Side-chain recognition between a minibinder and a bacterial immunity protein

A helical tyrosine, touched by a cluster of nonpolar binder side chains, marks the site on this target, a contact-dependent growth inhibition system immunity protein from Nocardiopsaceae. The binder is a helical protein of 93 residues. All structures and outcomes here are computed predictions, plausible but untested by measurement.

Target sequence: METPEEKYKNLSYLFNCYLHQDWTIEGENLSEVFDSSQALQNLSGGIQREAETLLAEEYDNQFLDDIFFGQWGAGYEPEADGLDDWQHVLKEIVRYCDRYTEVE

Starting binder: NEDDEEDEELIERLQEILQRLLEFLEEYEEENGDEPFRQVIKIIKYFMNQERTKRFAKEYARRIINALKVFEPPEELEPILEELKELDEEFDQ

Predicted complex (target, then binder):
């Protein structure tokens, strides 16, 4: 049995430590936050897989709000990148991770 | 006020644990010359400088536990991680 923290450990780390309550000290948007941290870039494969897994669950917006704002303590909001909701944020995270997971 | 006193004790225990963790991580990075824990150190320092409530303290305990699990921490951190996990469970009641 895998706990939510274990199942989404890399994705939750992104929010716990970068997209937190004062996240703008880390960057102006998702792209800058990722570009600013080699540690995040090194974790991009895990972050991407976990974001894809969460998207595949097809949770509604209220459930995702509870995860990101409630459980993972996100200070970041989808509107910071002009996105409509958490599903779009997750798709953007998957897309950003492509930059780093295919580099060898 | 009894609940308030219990919350203050838990927050003080968290501060003590985090101070020890901070000292270890800073020394570890100085000795090893890489910075896998730099963001964790930053978050610990951020928490230590903030006004604290039980909810805020619990959030930071959980953030730090999760962050350390992502990086394979030295075995020397295991006792501190166990203390944090025990404290996190106490915040849950």
């Amino acid at each position: 049995m895998e706990t939510p923290e274990e199942k989404y450990k890399n994705l939750s780390y992104l929010f716990n430590c970068y997209l937190h309550q004062d996240w703008t000290i880390e960057g102006e948007n998702l792209s800058e936050v990722f570009d600013s941290s080699q540690a995040l870039q090194n974790l991009s494969g895990g972050i991407q897989r976990e974001a894809e897994t969460l998207l595949a669950e097809e949770y509604d917006n209220q459930f995702l709000d509870d995860i990101f704002f409630g459980q993972w303590g996100a200070g970041y909001e989808p509107e910071a990148d002009g996105l409509d909701d958490w599903q779009h944020v997750l798709k953007e995270i998957v897309r950003y991770c492509d930059r780093y997971t295919e580099v060898e | 006020n009894e609940d308030d006193e219990e919350d203050e004790e838990l927050i003080e225990r968290l501060q003590e644990i985090l101070q020890r963790l901070l000292e270890f991580l800073e020394e570890y990075e100085e000795e090893n010359g890489d910075e896998p824990f730099r963001q964790v150190i930053k978050i610990i320092k951020y928490f230590m400088n903030q006004e604290r409530t039980k909810r805020f303290a619990k959030e930071y305990a959980r953030r730090i536990i999760n962050a350390l699990k992502v990086f394979e921490p030295p075995e020397e951190l295991e006792p501190i991680l166990e203390e944090l996990k025990e404290l996190d469970e106490e915040f849950d009641q």

Residues belong to the binder unless marked as the target's. Each trial modifies the parent sequence, the best design so far.

1. Q39K+V70Q. On helix 2, Q39 rests against target C17 and Y18 and hydrogen-bonds to target E26 and the C17 backbone. On helix 3, V70 touches target Y13 and L43. The variant underperforms in silico and is dropped. It cannot be placed reliably on the target, so contacts offer no explanation.

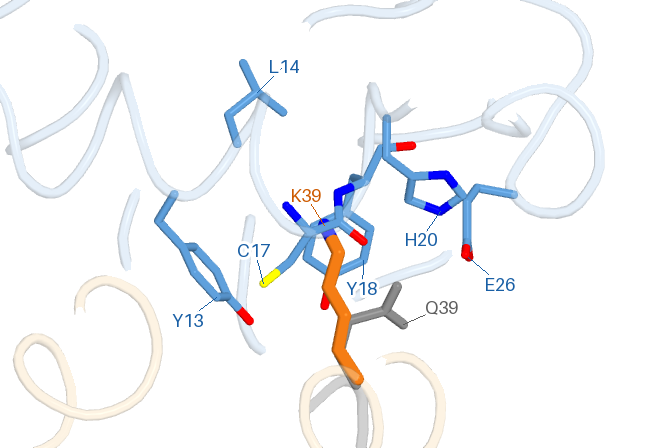
Q39K overlaid on the parent's pose near target C17, Y18 and E26, with the old side chain gray, the new one orange and target residues blue. These views use one predicted model apiece and draw its polar contacts as dashes; the text follows the consensus of the predictions, so the two can differ.

2. E59R+N66V. Both lie on helix 3, where E59 has no steady partner and N66 grazes target N16. The pair is far superior by the score and becomes the parent sequence. V66 packs against target S12 and N16, R59 brushes target N16 and Q71 through G73, and V70 gains target K9 and N10. A compact nonpolar side chain may seat the helix better, although neither substitution is tested alone.

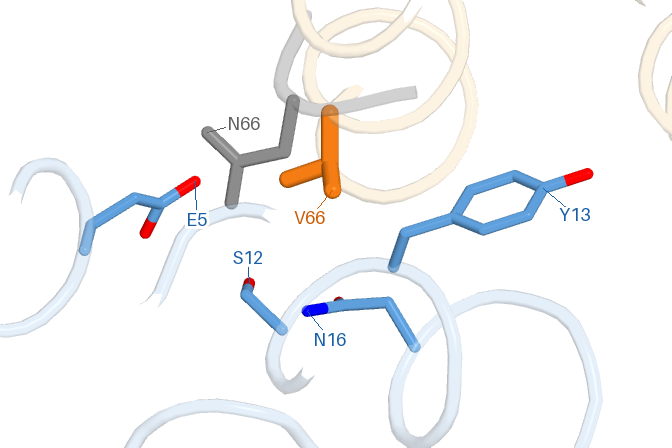
N66V beside target E5, S12, Y13 and N16.

3. R62L+F71V. R62, on helix 3, skims target N16, while F71, in the following loop, lies against target Y13 and L43. The change is expected to reduce affinity and is discarded. Neither new residue holds a contact, and V70 loses target N10. Valine is probably too short to replace the ring, though R62L may also contribute.

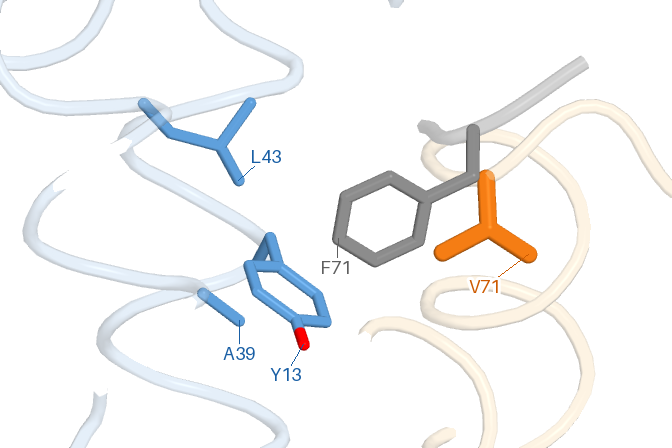
F71V with target Y13, A39 and L43.

4. V66I+V70M. V66 touches target S12 and N16, and V70 meets target K9, N10 and Y13. The score is essentially unchanged, and the parent sequence stays. I66 trades target S12 for E5, and M70 adds target L43. Y46 and Y60 gain target D22, but A67 loses target Y13. Larger nonpolar residues seem tolerated here without net benefit.

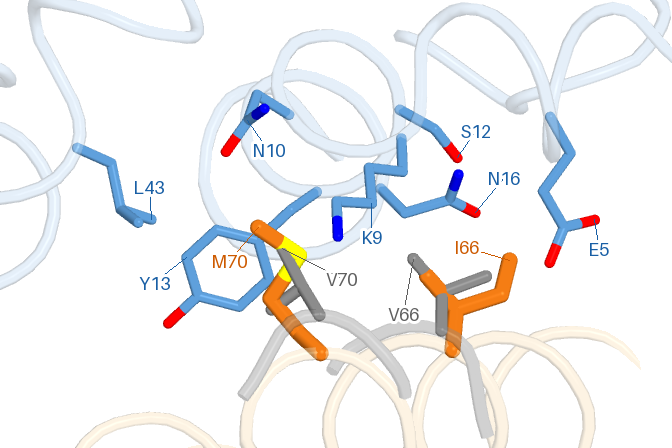
V66I+V70M among target E5, K9, N10, Y13, N16 and L43.

5. Q39K+R59N. Q39 links target C17, Y18 and E26, while R59 has only glancing contacts. This variant is inferior by the score and is set aside. N59 has no steady partner. K39 keeps the backbone hydrogen bond and forms a salt bridge with target E26, but K42 loses its own bridge there, suggesting that the lysines compete.

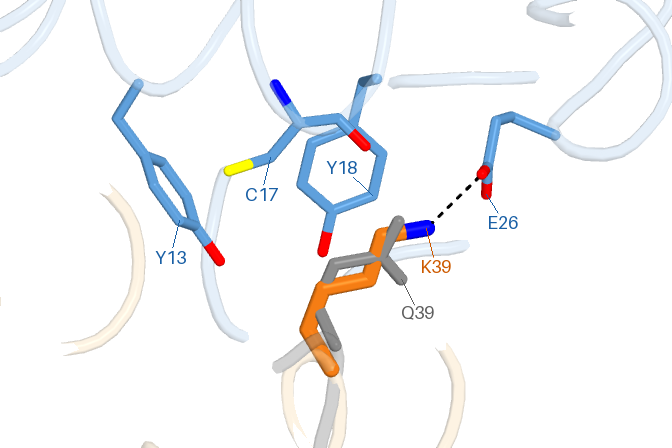
Q39K facing target C17, Y18 and E26.

6. R63Q+V66R. R63, on helix 3, hydrogen-bonds to the target N16 backbone and lies against target N16 and H20; V66 covers target S12 and N16. The pair underperforms badly in silico and is dropped. Q63 keeps target N16 but loses H20, while R66 turns to target E5 and the Q71 backbone. Its new salt bridge and hydrogen bond apparently cannot repay the packing lost at the two positions.

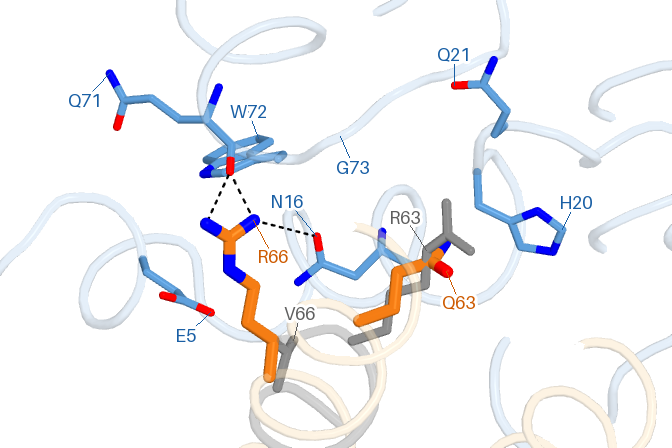
R63Q+V66R near target E5, N16, H20 and Q71.

7. F71E. The F71 ring contacts target Y13 and L43. This substitution is expected to reduce affinity sharply, so phenylalanine stays. No reliable arrangement of the complex emerges. A carboxylate probably suits this nonpolar patch poorly, since it would shed water without finding a countercharge.

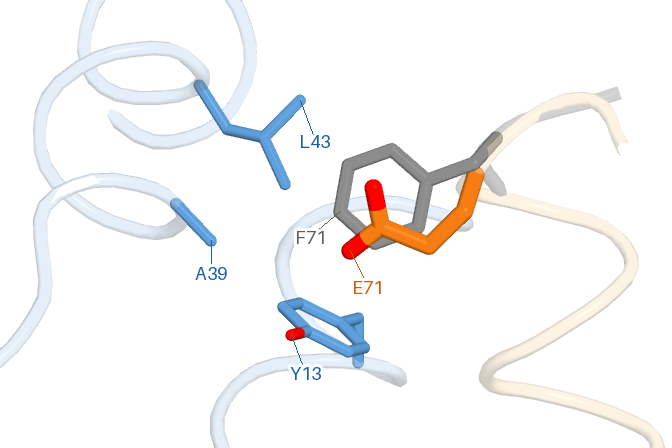
F71E overlaid on the parent's pose beside target Y13, A39 and L43.

8. R38S+F71L. R38, on helix 2, grazes target S36, and F71 spans target Y13 and L43. By the score the result is inferior, and the parent sequence stands. S38 holds no contact, L71 reaches only target Y13, and V70 loses target N10. Leucine preserves nonpolar character but seems to lack the ring's reach; the share due to R38S is unknown.

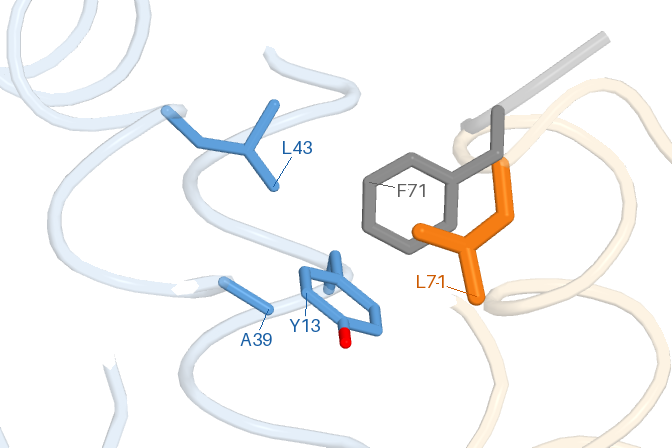
F71L with target Y13, A39 and L43.

9. E35T+Q39L. The loop residue E35 brushes target Q38, while Q39 touches target Y18 and hydrogen-bonds to target C17 and E26. A large reduction in affinity is predicted, and neither substitution is kept. The variant has no dependable pose. Leucine's inability to form side-chain hydrogen bonds is a plausible cause, though E35T cannot be excluded.

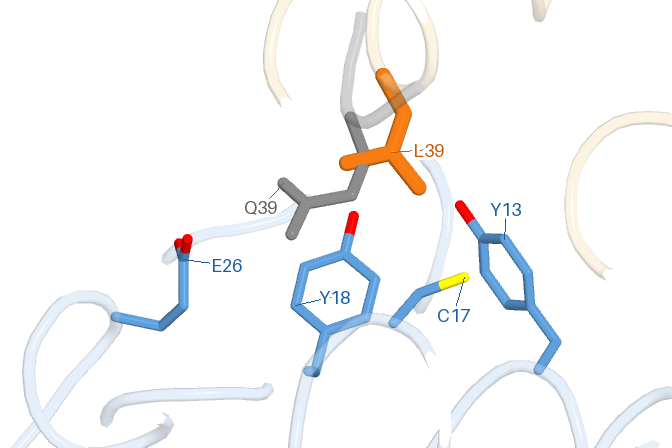
Q39L near target C17, Y18 and E26.

10. D3N+F71M. D3, on helix 1, has no steady contact, whereas F71 sits against target Y13 and L43. In silico the variant underperforms, leaving the parent sequence in place. M71 retains target Y13 without L43, and V70 loses target K9 and N10. A flexible chain may brace this end of helix 3 less well than a rigid ring, assuming D3N matters little.

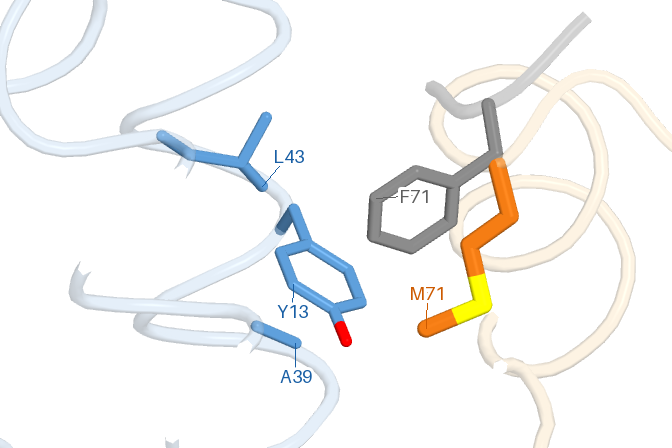
F71M beside target Y13, A39 and L43.

11. I43A. I43, on helix 2, rests on target C17. Alanine proves inferior by the score and is not retained. It makes no steady contact, although R63 now touches target C17 and R59 reaches target Q21. The shorter side chain likely leaves a gap that these adjustments do not make good.

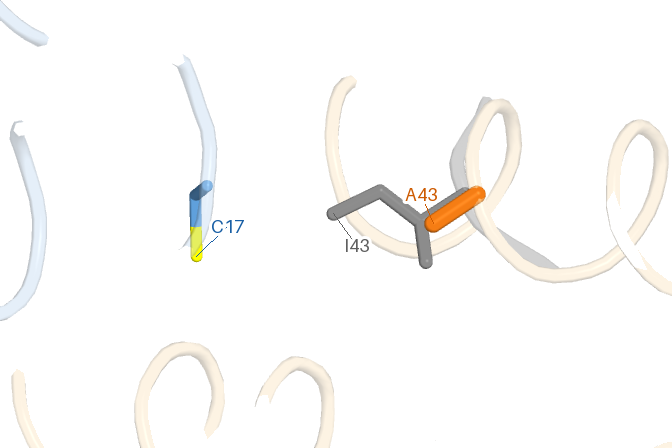
I43A opposite target C17.

12. Q39K+R59L. Q39 engages target C17, Y18 and E26, and R59 skims target N16 and Q71 through G73. The combination underperforms in silico and is discarded. L59 merely grazes target G73, and K39 again displaces K42 from its salt bridge with target E26. The resemblance to trial 5 points toward the shared lysine.

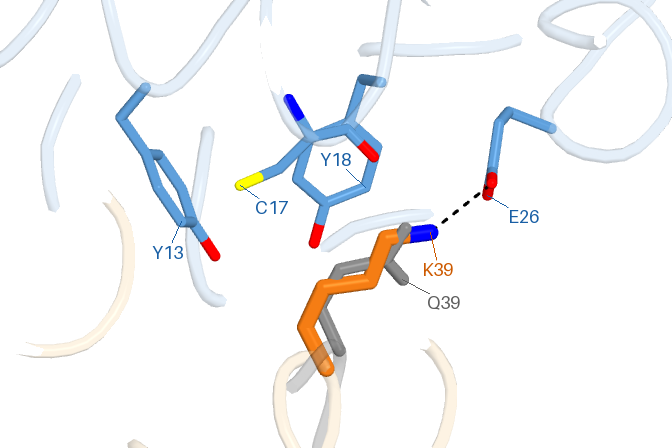
Q39K with target Y13, C17, Y18 and E26.

13. Q39K. Only the glutamine touching target C17, Y18 and E26 changes. The substitution is expected to reduce affinity, so Q39 remains. K39 keeps the backbone hydrogen bond and pairs with target E26, once more at the expense of K42. Lysine alone thus suffices for a loss, probably because neutral glutamine can share the carboxylate with K42 while another cation competes for it.

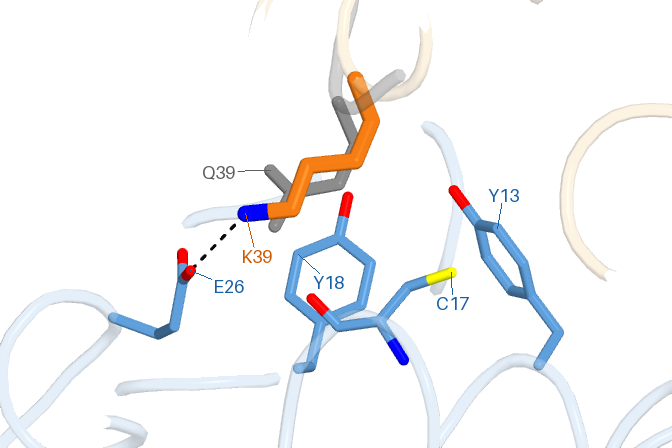
Q39K beside target C17, Y18 and E26.

14. D88R. D88, on helix 4, has no steady target partner. The variant outperforms in silico and becomes the parent sequence. R88 forms a salt bridge with target E5, and R62 gains hydrogen bonds to target N16 and the W72 backbone. A long cation likely extends the interface to an acid that aspartate would repel.

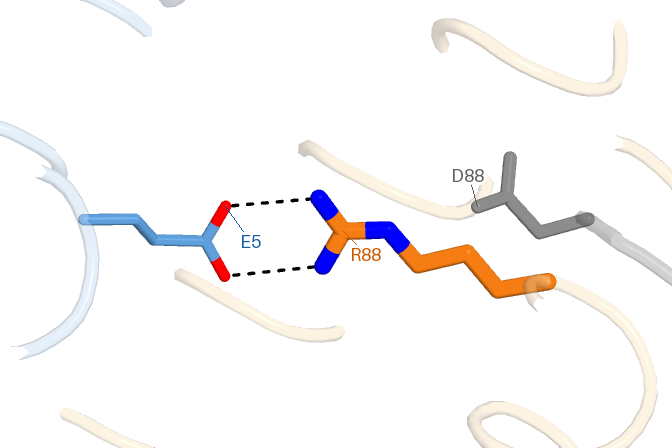
D88R and target E5.

15. R88Y. In the parent sequence, R88 pairs with target E5. Tyrosine is far inferior by the score, and arginine stays. Y88 holds no contact, R62 loses its bond to target W72, and V66 loses a contact with target E5. The position appears to need positive charge, which bulk cannot replace.

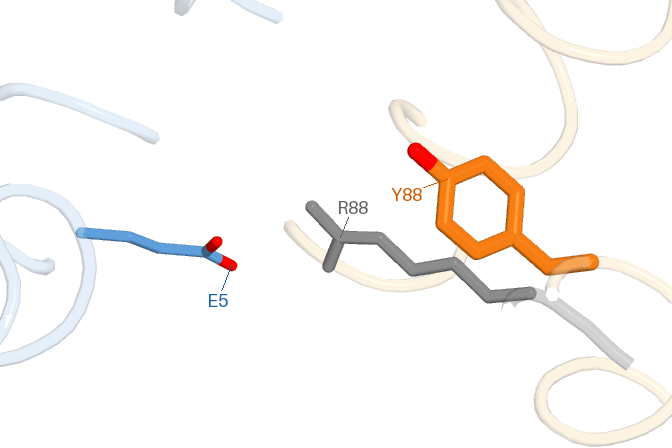
R88Y and target E5.

16. F56E+Y60R. Neither aromatic residue, both on helix 3, touches the target steadily. The pair is expected to enhance affinity and is carried forward. E56 and R60 also lack steady contacts, but Y46 now packs against target D22, and F47 against target H20 and Q21. The effect may be indirect, through a shift of helix 2; the contacts do not establish the cause or separate the substitutions.

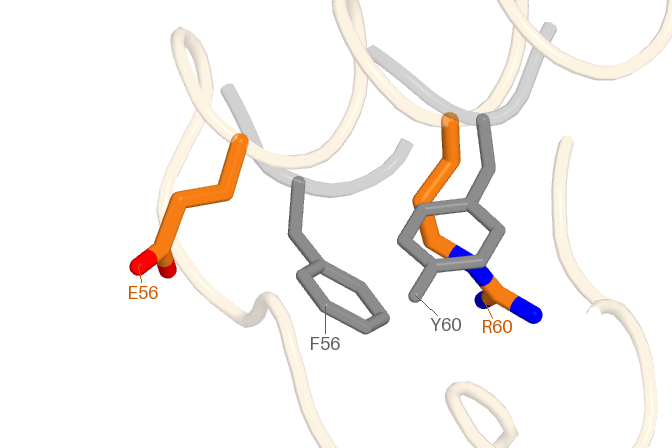
F56E+Y60R, with no target residue near enough to draw.

The best design carries F56E+E59R+Y60R+N66V+D88R. It far outperforms the starting binder in silico, and its interface is predicted with confidence.

Final binder: NEDDEEDEELIERLQEILQRLLEFLEEYEEENGDEPFRQVIKIIKYFMNQERTKREAKRRARRIIVALKVFEPPEELEPILEELKELREEFDQ

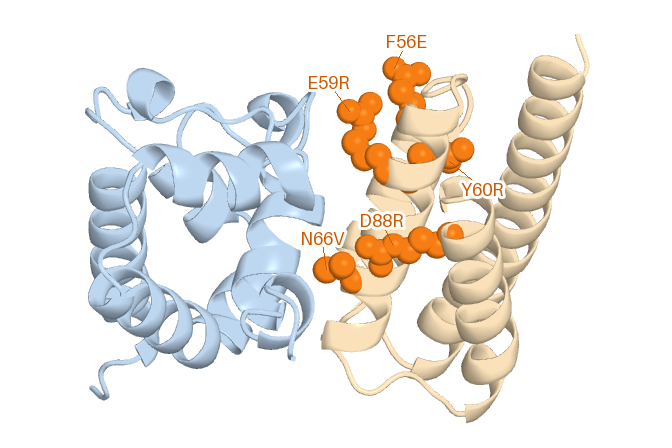
The final complex, with the target pale blue, the binder pale orange and side chains that differ from the start as orange spheres.

The predictions favor a nonpolar center around target Y13. Position 71 does best with phenylalanine, which also reaches target L43, while valines at 66 and 70 cover the neighboring helix surface, with isoleucine and methionine tolerated together. Position 43 needs enough bulk to meet target C17.

Around this center, they favor matched polar partners: neutral Q39 beside K42 at target E26, and arginine at 88 for target E5. In the final model R62 and R63 also hydrogen-bond to target N16, and Y46 to target D22, though none is tested alone. The computed outcomes argue against charge or smaller side chains at 71, alanine at 43, lysine at 39 and tyrosine at 88, and against new salt bridges that cost existing packing or displace another bridge.